Nanobody variants against ribonuclease VapC32

The target is ribonuclease VapC32 from Mycobacterium tuberculosis: MILVDTSVWIEHLRAADARLVELLGDDEAGCHPLVIEELALGSIKQRDVVLDLLANLYQFPVVTHDEVLRLVGRRRLWGRGLGAVDANLLGSVALVGGARLWTRDKRLKAACAESGVALAEEVS

The starting binder is a nanobody, numbered sequentially rather than by an antibody scheme: QLQLVESGGGLVQAGGSMRLSCAASRNVSGWLTGWHRQAPGKQRELVAKIFRDDTDYADSVKGRFTISRDNTKNTVYLQMNSLKVEDTAVYYCAAYDFLALATYWGQGTQVTVSS

Structure prediction before any mutation:
């Protein structure tokens, strides 16, 4: 199961991403409630349809406020330009066995690598 | 992997009726689903489509064909009445996912209308 973050969804919705199409067809693309919240604040074509379909994907567990703060301190995620949603996604992927994170954000990628959170393989 | 499997095609006399079924391997209730057909030597054409409660039909089949769906069975139907020889074609089920921005196709089922 691959957690697809906001940055990947945004680019896909502008111009279809062949890798994401494949993951969706294989039922291996997962979503996160906070990613849906971020997408809902943007301008989305076919808004009500797209938000409903995102909600029907596998939903990663949301990490609690206190758990996120502990994770940020313990893994030294502060002062690196990460957002609150990014920190939650990192914790959420760690809670799901065999899960990987797909992001376009280099800072989040670096934080995942340092924290031992698996990243989705990129196809060049 | 999403699979679409058509059934119900075959040989029928002109003026007859036939119902096509398209079984999806998973929930497609939020998708745009429909039927296309391709007659020999012609391009594939839309016959009927359904999205939520909205249906649309090609002019050549209006009043004769009815598209419907059963979301509990993940199945889309095409009821074809008053069939004509010109309705002879391979009929394809299609499902468009607004999230993937991609269309999935069935293998097709042959419909042959004899005079």
């Amino acid at each position: 199961m691959i957690l697809v973050d906001t940055s990947v969804w945004i680019e896909h919705l502008r111009a279809a991403d062949a890798r994401l199409v494949e993951l969706l067809g294989d039922d291996e693309a997962g979503c996160h409630p906070l990613v849906i919240e971020e997408l809902a604040l943007g301008s989305i074509k076919q808004r009500d349809v797209v938000l409903d379909l995102l909600a029907n994907l596998y939903q990663f567990p949301v990490v609690t406020h206190d758990e996120v703060l502990r994770l940020v301190g313990r893994r030294r995620l502060w002062g690196r330009g990460l957002g609150a949603v990014d920190a939650n996604l990192l914790g959420s992927v760690a809670l799901v066995g065999g899960a990987r994170l797909w992001t376009r954000d280099k800072r989040l990628k670096a934080a995942c690598a340092e924290s031992g959170v698996a990243l989705a393989e990129e196809v060049s | 992997q999403l699979q679409l499997v058509e059934s119900g095609g075959g040989l029928v006399q002109a003026g007859g009726s036939m119902r096509l079924s398209c079984a999806a391997s998973r929930n497609v209730s939020g998708w745009l689903t429909g039927w296309h057909r391709q007659a020999p030597g012609k391009q594939r054409e839309l016959v009927a489509k359904i999205f939520r409660d909205d249906t649309d039909y090609a002019d050549s089949v209006k009043g004769r064909f009815t598209i419907s769906r059963d979301n509990t069975k993940n199945t889309v139907y095409l009821q074809m009445n008053s069939l004509k020889v010109e309705d002879t074609a391979v009929y394809y089920c299609a499902a468009y996912d607004f999230l993937a921005l991609a269309t999935y196709w069935g293998q097709g089922t042959q419909v042959t209308v004899s005079s």

The site is mostly helical and draws on two stretches of the target, W9 to D27 and Q46 to L57. It mixes hydrophobic residues, including W9, L24, V49 and L53, with the acidic D27, D48 and D52. The starting nanobody meets it with all three binding loops, CDR1, CDR2 and CDR3, and with its N-terminus.

All structures and binding outcomes here are computed, and none has been measured. Each trial makes one change to the baseline, meaning the best design so far.

Trial 1 makes F51L in CDR2 and scores above the start, becoming the baseline. Leucine rests against target V49, as phenylalanine does. Elsewhere, binder L2 loses its backbone hydrogen bond with target G25, binder R52 its salt bridge with target D48, and binder A100 its packing against target L24. The smaller side chain may fit more easily, but the contacts do not explain the gain.

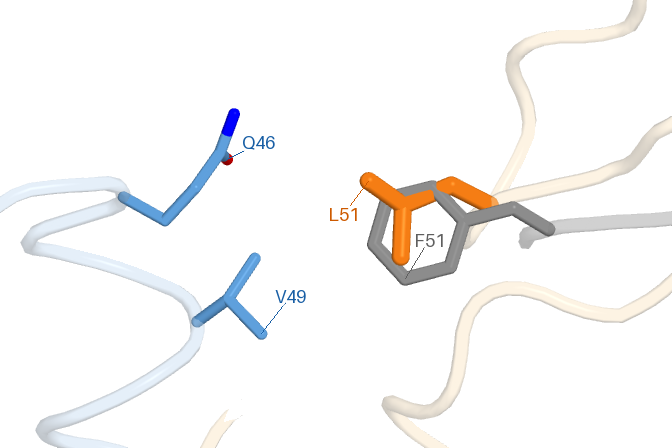
F51L beside target Q46 and V49, with the old side chain in gray, the new one in orange and target residues in blue. Each close-up shows one of several predicted models, with close polar atoms joined by dashes; the discussion ignores those that don't recur across predictions.

Trial 2 changes the same position with L51N, a large predicted loss. Leucine lies against target V49, whereas the asparagine variant cannot be placed reliably on the target. Asparagine is close to leucine in size, so its polar amide may be a poor match for this spot. L51 stays.

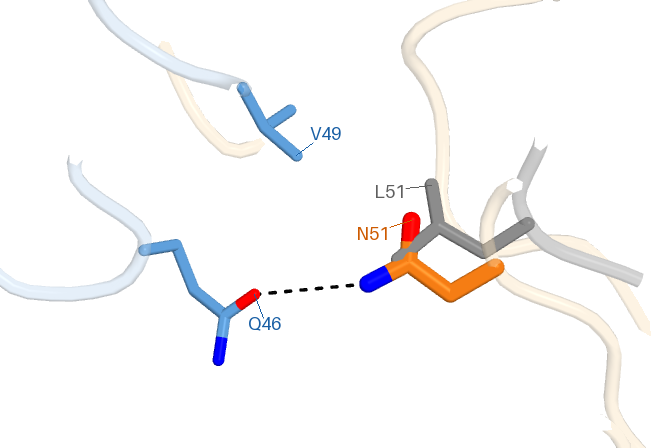
L51N with target Q46 and V49.

In trial 3, A100Y in CDR3 scores far below the baseline. Alanine only grazes target H12, A16, V21 and L24, and with tyrosine no dependable binding arrangement emerges. Light contact need not mean spare room, and the ring is probably too large for the space.

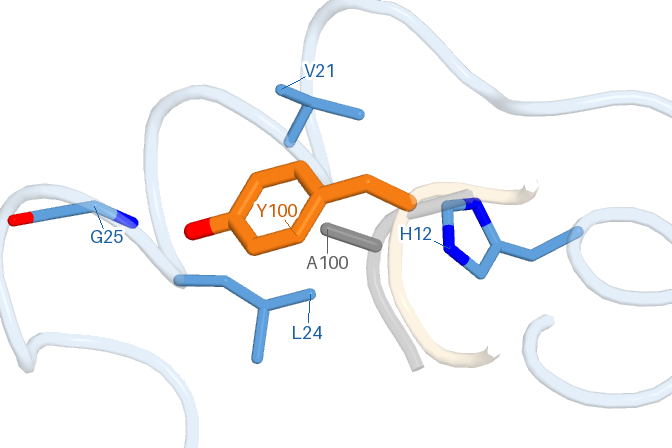
A100Y among target H12, V21, L24 and G25.

Trial 4, G30L in CDR1, brings a predicted gain and is carried forward. Glycine, with no side chain, just brushes target V49 and L53, while leucine reaches out to pack against target D52 and L53. Covering more of this helix plausibly outweighs the loss of a hydrogen bond from binder R26 to the backbone of target L24.

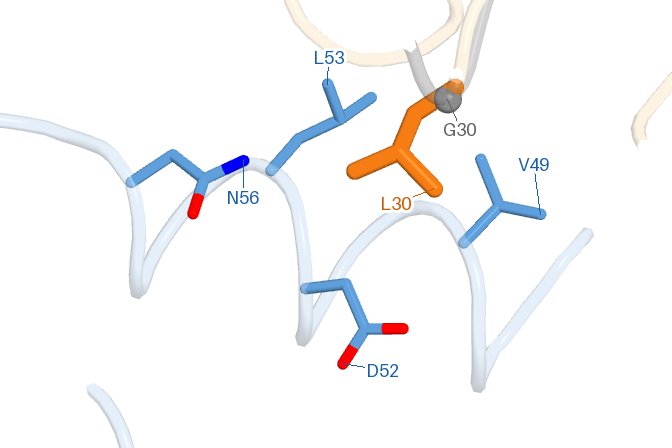
G30L alongside target V49, D52, L53 and N56.

Trial 5 tries L99Q in CDR3 and scores far below the baseline. The binder's leucine nestles among target W9, L24, L53, L54 and L57, with a backbone hydrogen bond to target H12. The glutamine variant has no reliable placement. Burying an amide among these hydrophobic side chains would likely cost its hydrogen bonds to water and offer little in return.

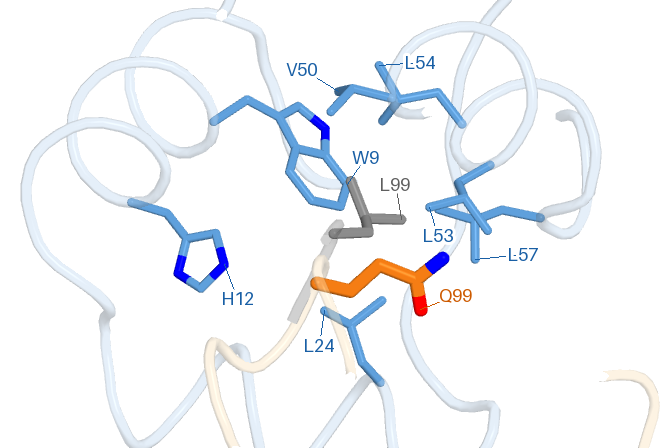
L99Q laid onto the earlier design's pose, with target W9, H12, L24, V50, L53, L54 and L57.

L99M, in trial 6, is also a large predicted loss. Leucine's seat in the hydrophobic pocket gives way to a complex too uncertain to interpret. Since methionine is itself nonpolar, shape seems to matter as well: a longer, flexible chain may not fill the space as branched leucine does.

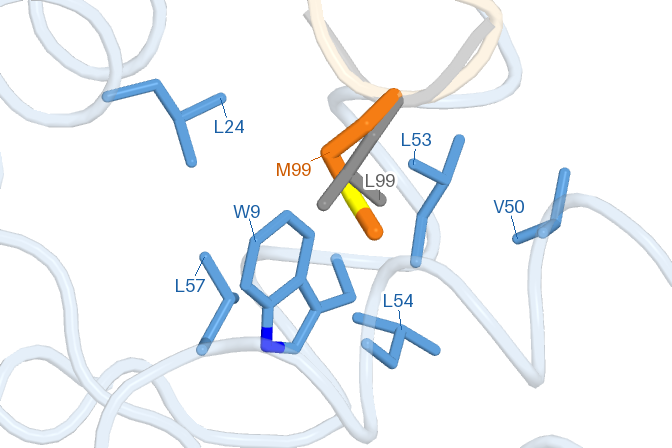
L99M amid target W9, L24, V50, L53, L54 and L57.

Trial 7 makes A102V in CDR3 and scores about level with the baseline, so alanine stays. Valine turns a glancing contact with target V21 into real packing. An added hydrophobic contact does not automatically improve the prediction.

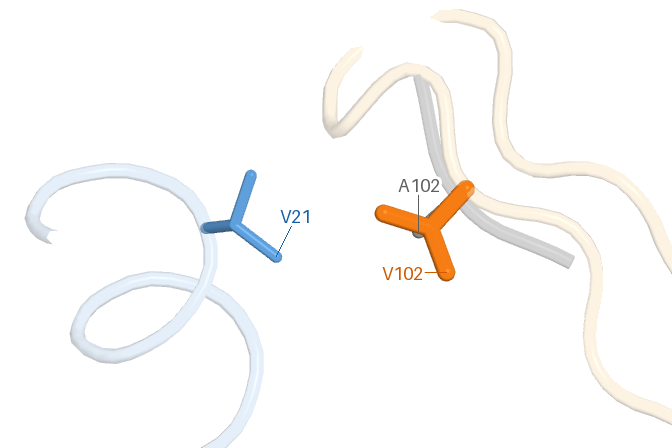
A102V next to target V21.

With A100L, trial 8 scores below the baseline. Alanine sits lightly against target H12, V21 and L24, while leucine packs against the latter two. Meanwhile, the baseline's backbone hydrogen bond between binder Q1 and target G25 disappears, suggesting that the extra bulk nudges the nanobody out of position.

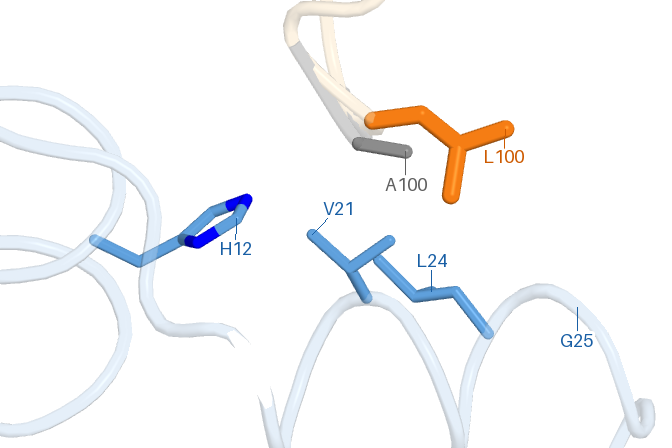
A100L with target H12, V21, L24 and G25.

Trial 9, L101Y in CDR3, gives a large predicted loss. Both side chains lie against target H12, L13 and A16, and tyrosine adds a hydrogen bond to the backbone of that L13. The contacts do not account for the result, a reminder that a new hydrogen bond is weak evidence of a better design.

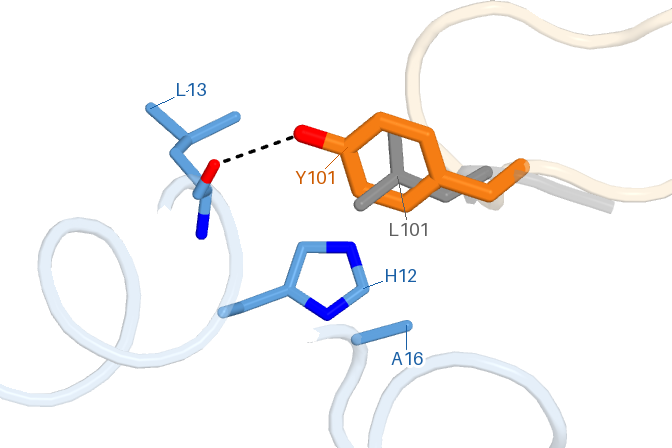
L101Y beside target H12, L13 and A16.

Trial 10 introduces L99V, which scores far below the baseline. Where leucine spans the pocket from target W9 to L57, valine leaves the binding geometry unresolved. It is shorter and branches closer to the backbone, so it probably cannot reach as deep. Together with glutamine and methionine, it points to a need for both leucine's shape and its nonpolar character.

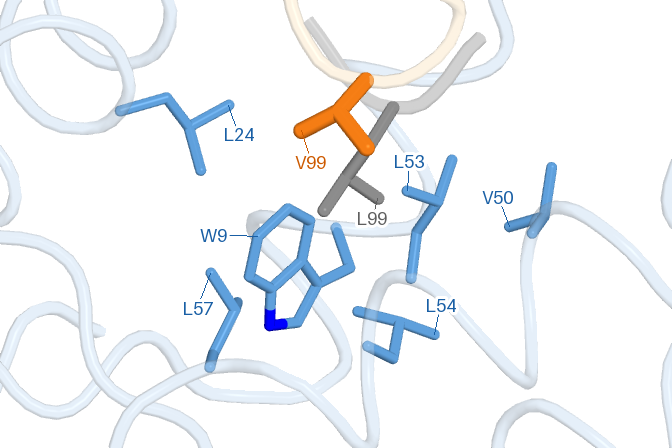
L99V laid onto the earlier design's pose, with target W9, L24, V50, L53, L54 and L57.

In trial 11, L30V in CDR1 is a predicted loss. Valine keeps leucine's packing against target L53 but gives up that against target D52. Binder R52 gains a hydrogen bond to the backbone of target D48, evidently without making up the difference. With both glycine and valine scoring below leucine, reach looks like the useful property here.

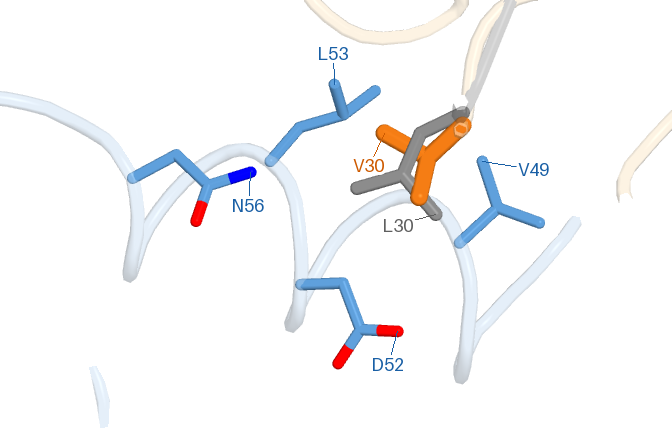
L30V alongside target V49, D52, L53 and N56.

Trial 12 makes D97V in CDR3 and scores far below the baseline. Aspartate has only a faint contact with target L53, yet the valine variant yields no trustworthy complex. So little direct contact cannot explain the loss. One possibility is that a nonpolar residue branched near the backbone disturbs the loop that presents binder L99.

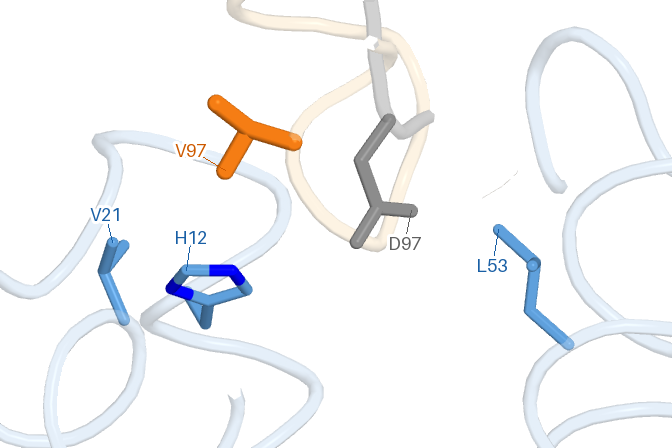
D97V with target H12, V21 and L53.

A100I, in trial 13, produces a predicted loss. Isoleucine presses against target V21 and L24, which alanine only skims, and binder L99 stops packing against that same L24. As with leucine at position 100, the likely problem is more bulk than the loop can comfortably seat.

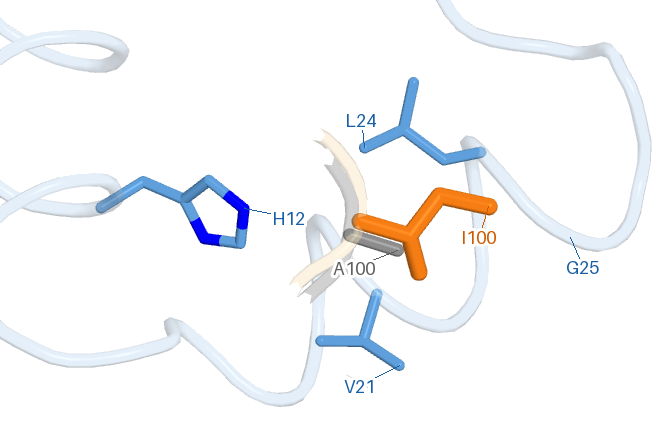
A100I among target H12, V21, L24 and G25.

Trial 14 tries L51T in CDR2 and comes out roughly even, leaving the baseline unchanged. In this baseline, leucine merely brushes target Q46, and threonine makes no consistent contact with the target. Position 51 can therefore take a small polar residue, at least with binder L30 present. Polarity alone is unlikely to explain the asparagine result, though that came on an earlier baseline.

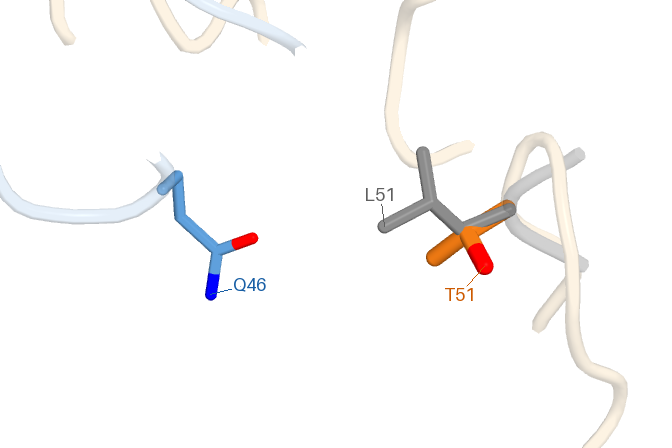
L51T near target Q46.

In trial 15, W31M in CDR1 scores far below the baseline. Tryptophan just reaches target L53, while methionine has no lasting contact, and the salt bridge between binder R26 and target D27 is lost. The large ring may help hold CDR1 in shape, which would make it more important than its direct contact suggests.

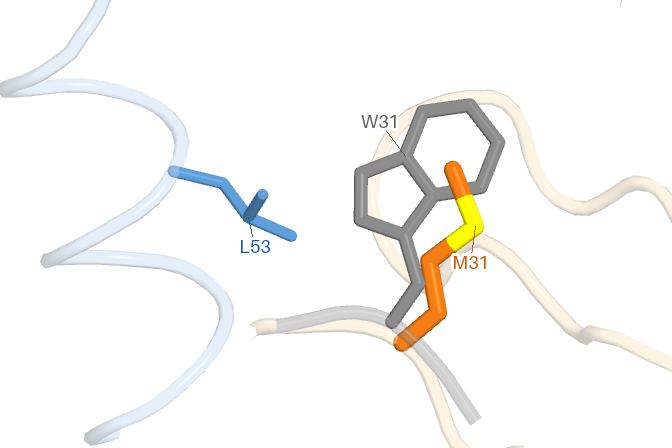
W31M near target L53.

Trial 16, F98L in CDR3, leaves the prediction essentially unchanged, and phenylalanine is retained. The ring lies against target Q46 and V49, whereas leucine keeps only Q46. An aromatic side chain appears optional here, in contrast to the strict demands next door at binder position 99.

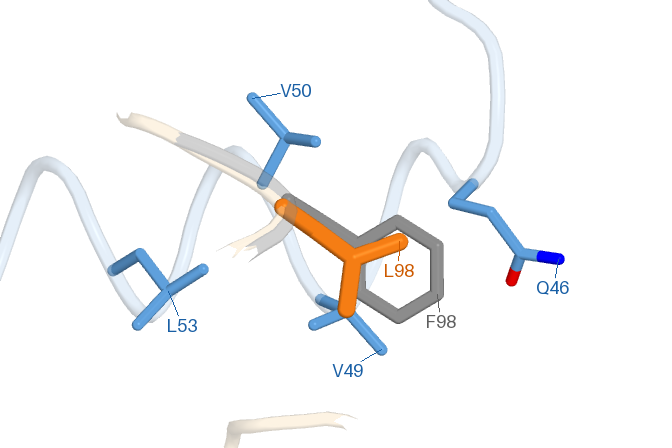
F98L with target Q46, V49, V50 and L53.

Trial 17 makes A100W, a large predicted loss. Alanine fits with minimal contact beside target H12, V21 and L24, but the tryptophan variant finds no convincing placement. This echoes tyrosine and suggests that large rings overfill the space.

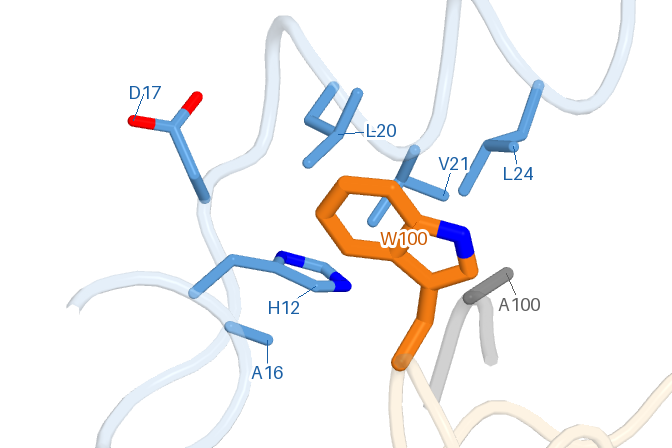
A100W laid onto the earlier design's pose, with target H12, A16, D17, L20, V21 and L24.

A100V, in trial 18, scores below the baseline. Like leucine and isoleucine, valine replaces alanine's light touch with packing against target V21 and L24. The pattern is consistent with a tight size limit: the branched aliphatic side chains all cost something, and the aromatic ones cost much more.

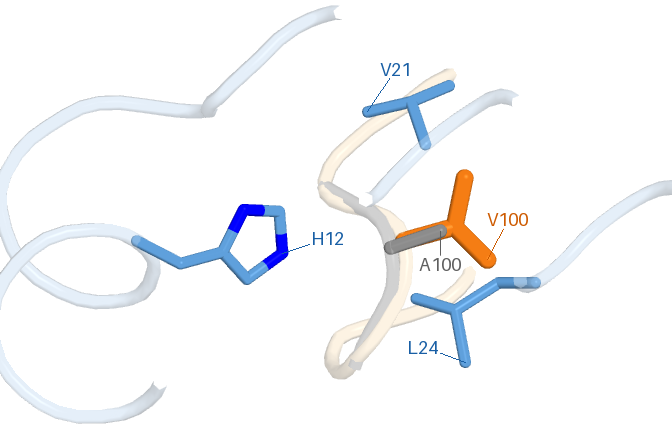
A100V beside target H12, V21 and L24.

Trial 19 makes D97N in CDR3, which scores above the baseline and is kept. Asparagine grazes target L53 just as aspartate does, and binder L99 loses its packing against target L24, so the contacts offer no explanation. The change removes a negative charge while preserving size and polarity. That may suit a site with several acidic residues, while sparing the loop whatever disruption valine causes.

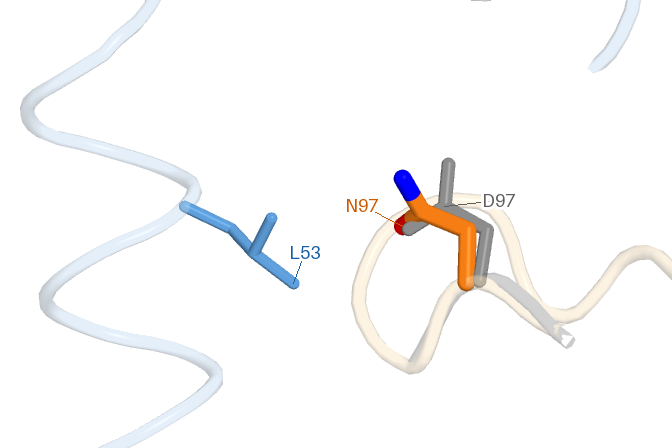
D97N near target L53.

The best design overall carries G30L, F51L and D97N, and scores far above the start: QLQLVESGGGLVQAGGSMRLSCAASRNVSLWLTGWHRQAPGKQRELVAKILRDDTDYADSVKGRFTISRDNTKNTVYLQMNSLKVEDTAVYYCAAYNFLALATYWGQGTQVTVSS

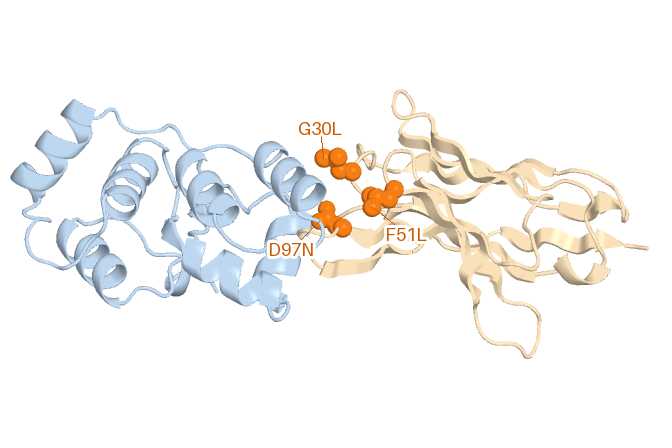
The whole final complex, with the target in pale blue, the binder in pale orange and the side chains changed by G30L, F51L and D97N as orange spheres.

In this confidently modelled complex, CDR3 supplies the center of the interface. Binder L99 sits among target W9, L53, L54 and L57 and makes a backbone hydrogen bond to target H12. The predictions strongly favor leucine there over glutamine, methionine or valine. They also favor a small alanine at position 100, against target L24, and leucine over tyrosine at 101, against target H12, L13 and A16. At position 97, neutral, polar asparagine does best of the residues tried.

Around that center, the predictions favor a side chain with leucine's reach at binder position 30, covering target D52 and L53, and keeping tryptophan at 31. Leucine at 51, beside target V49, is preferred to phenylalanine or asparagine, although threonine does about as well. Binder positions 98 and 102 each tolerate the hydrophobic swap tried. Binder R26 and R52 form salt bridges with target D27 and D52 respectively, and binder Q1 hydrogen-bonds to target G25 and D26, though no trial tests these residues directly.

The changes to avoid, according to these predictions, are replacing binder L99, enlarging A100, putting tyrosine at 101, and assuming that lightly contacting positions such as 31, 51 and 97 are free to vary. This target appears to want nonpolar side chains sized closely to each hydrophobic patch, with the residues that may support the loops kept similar in shape.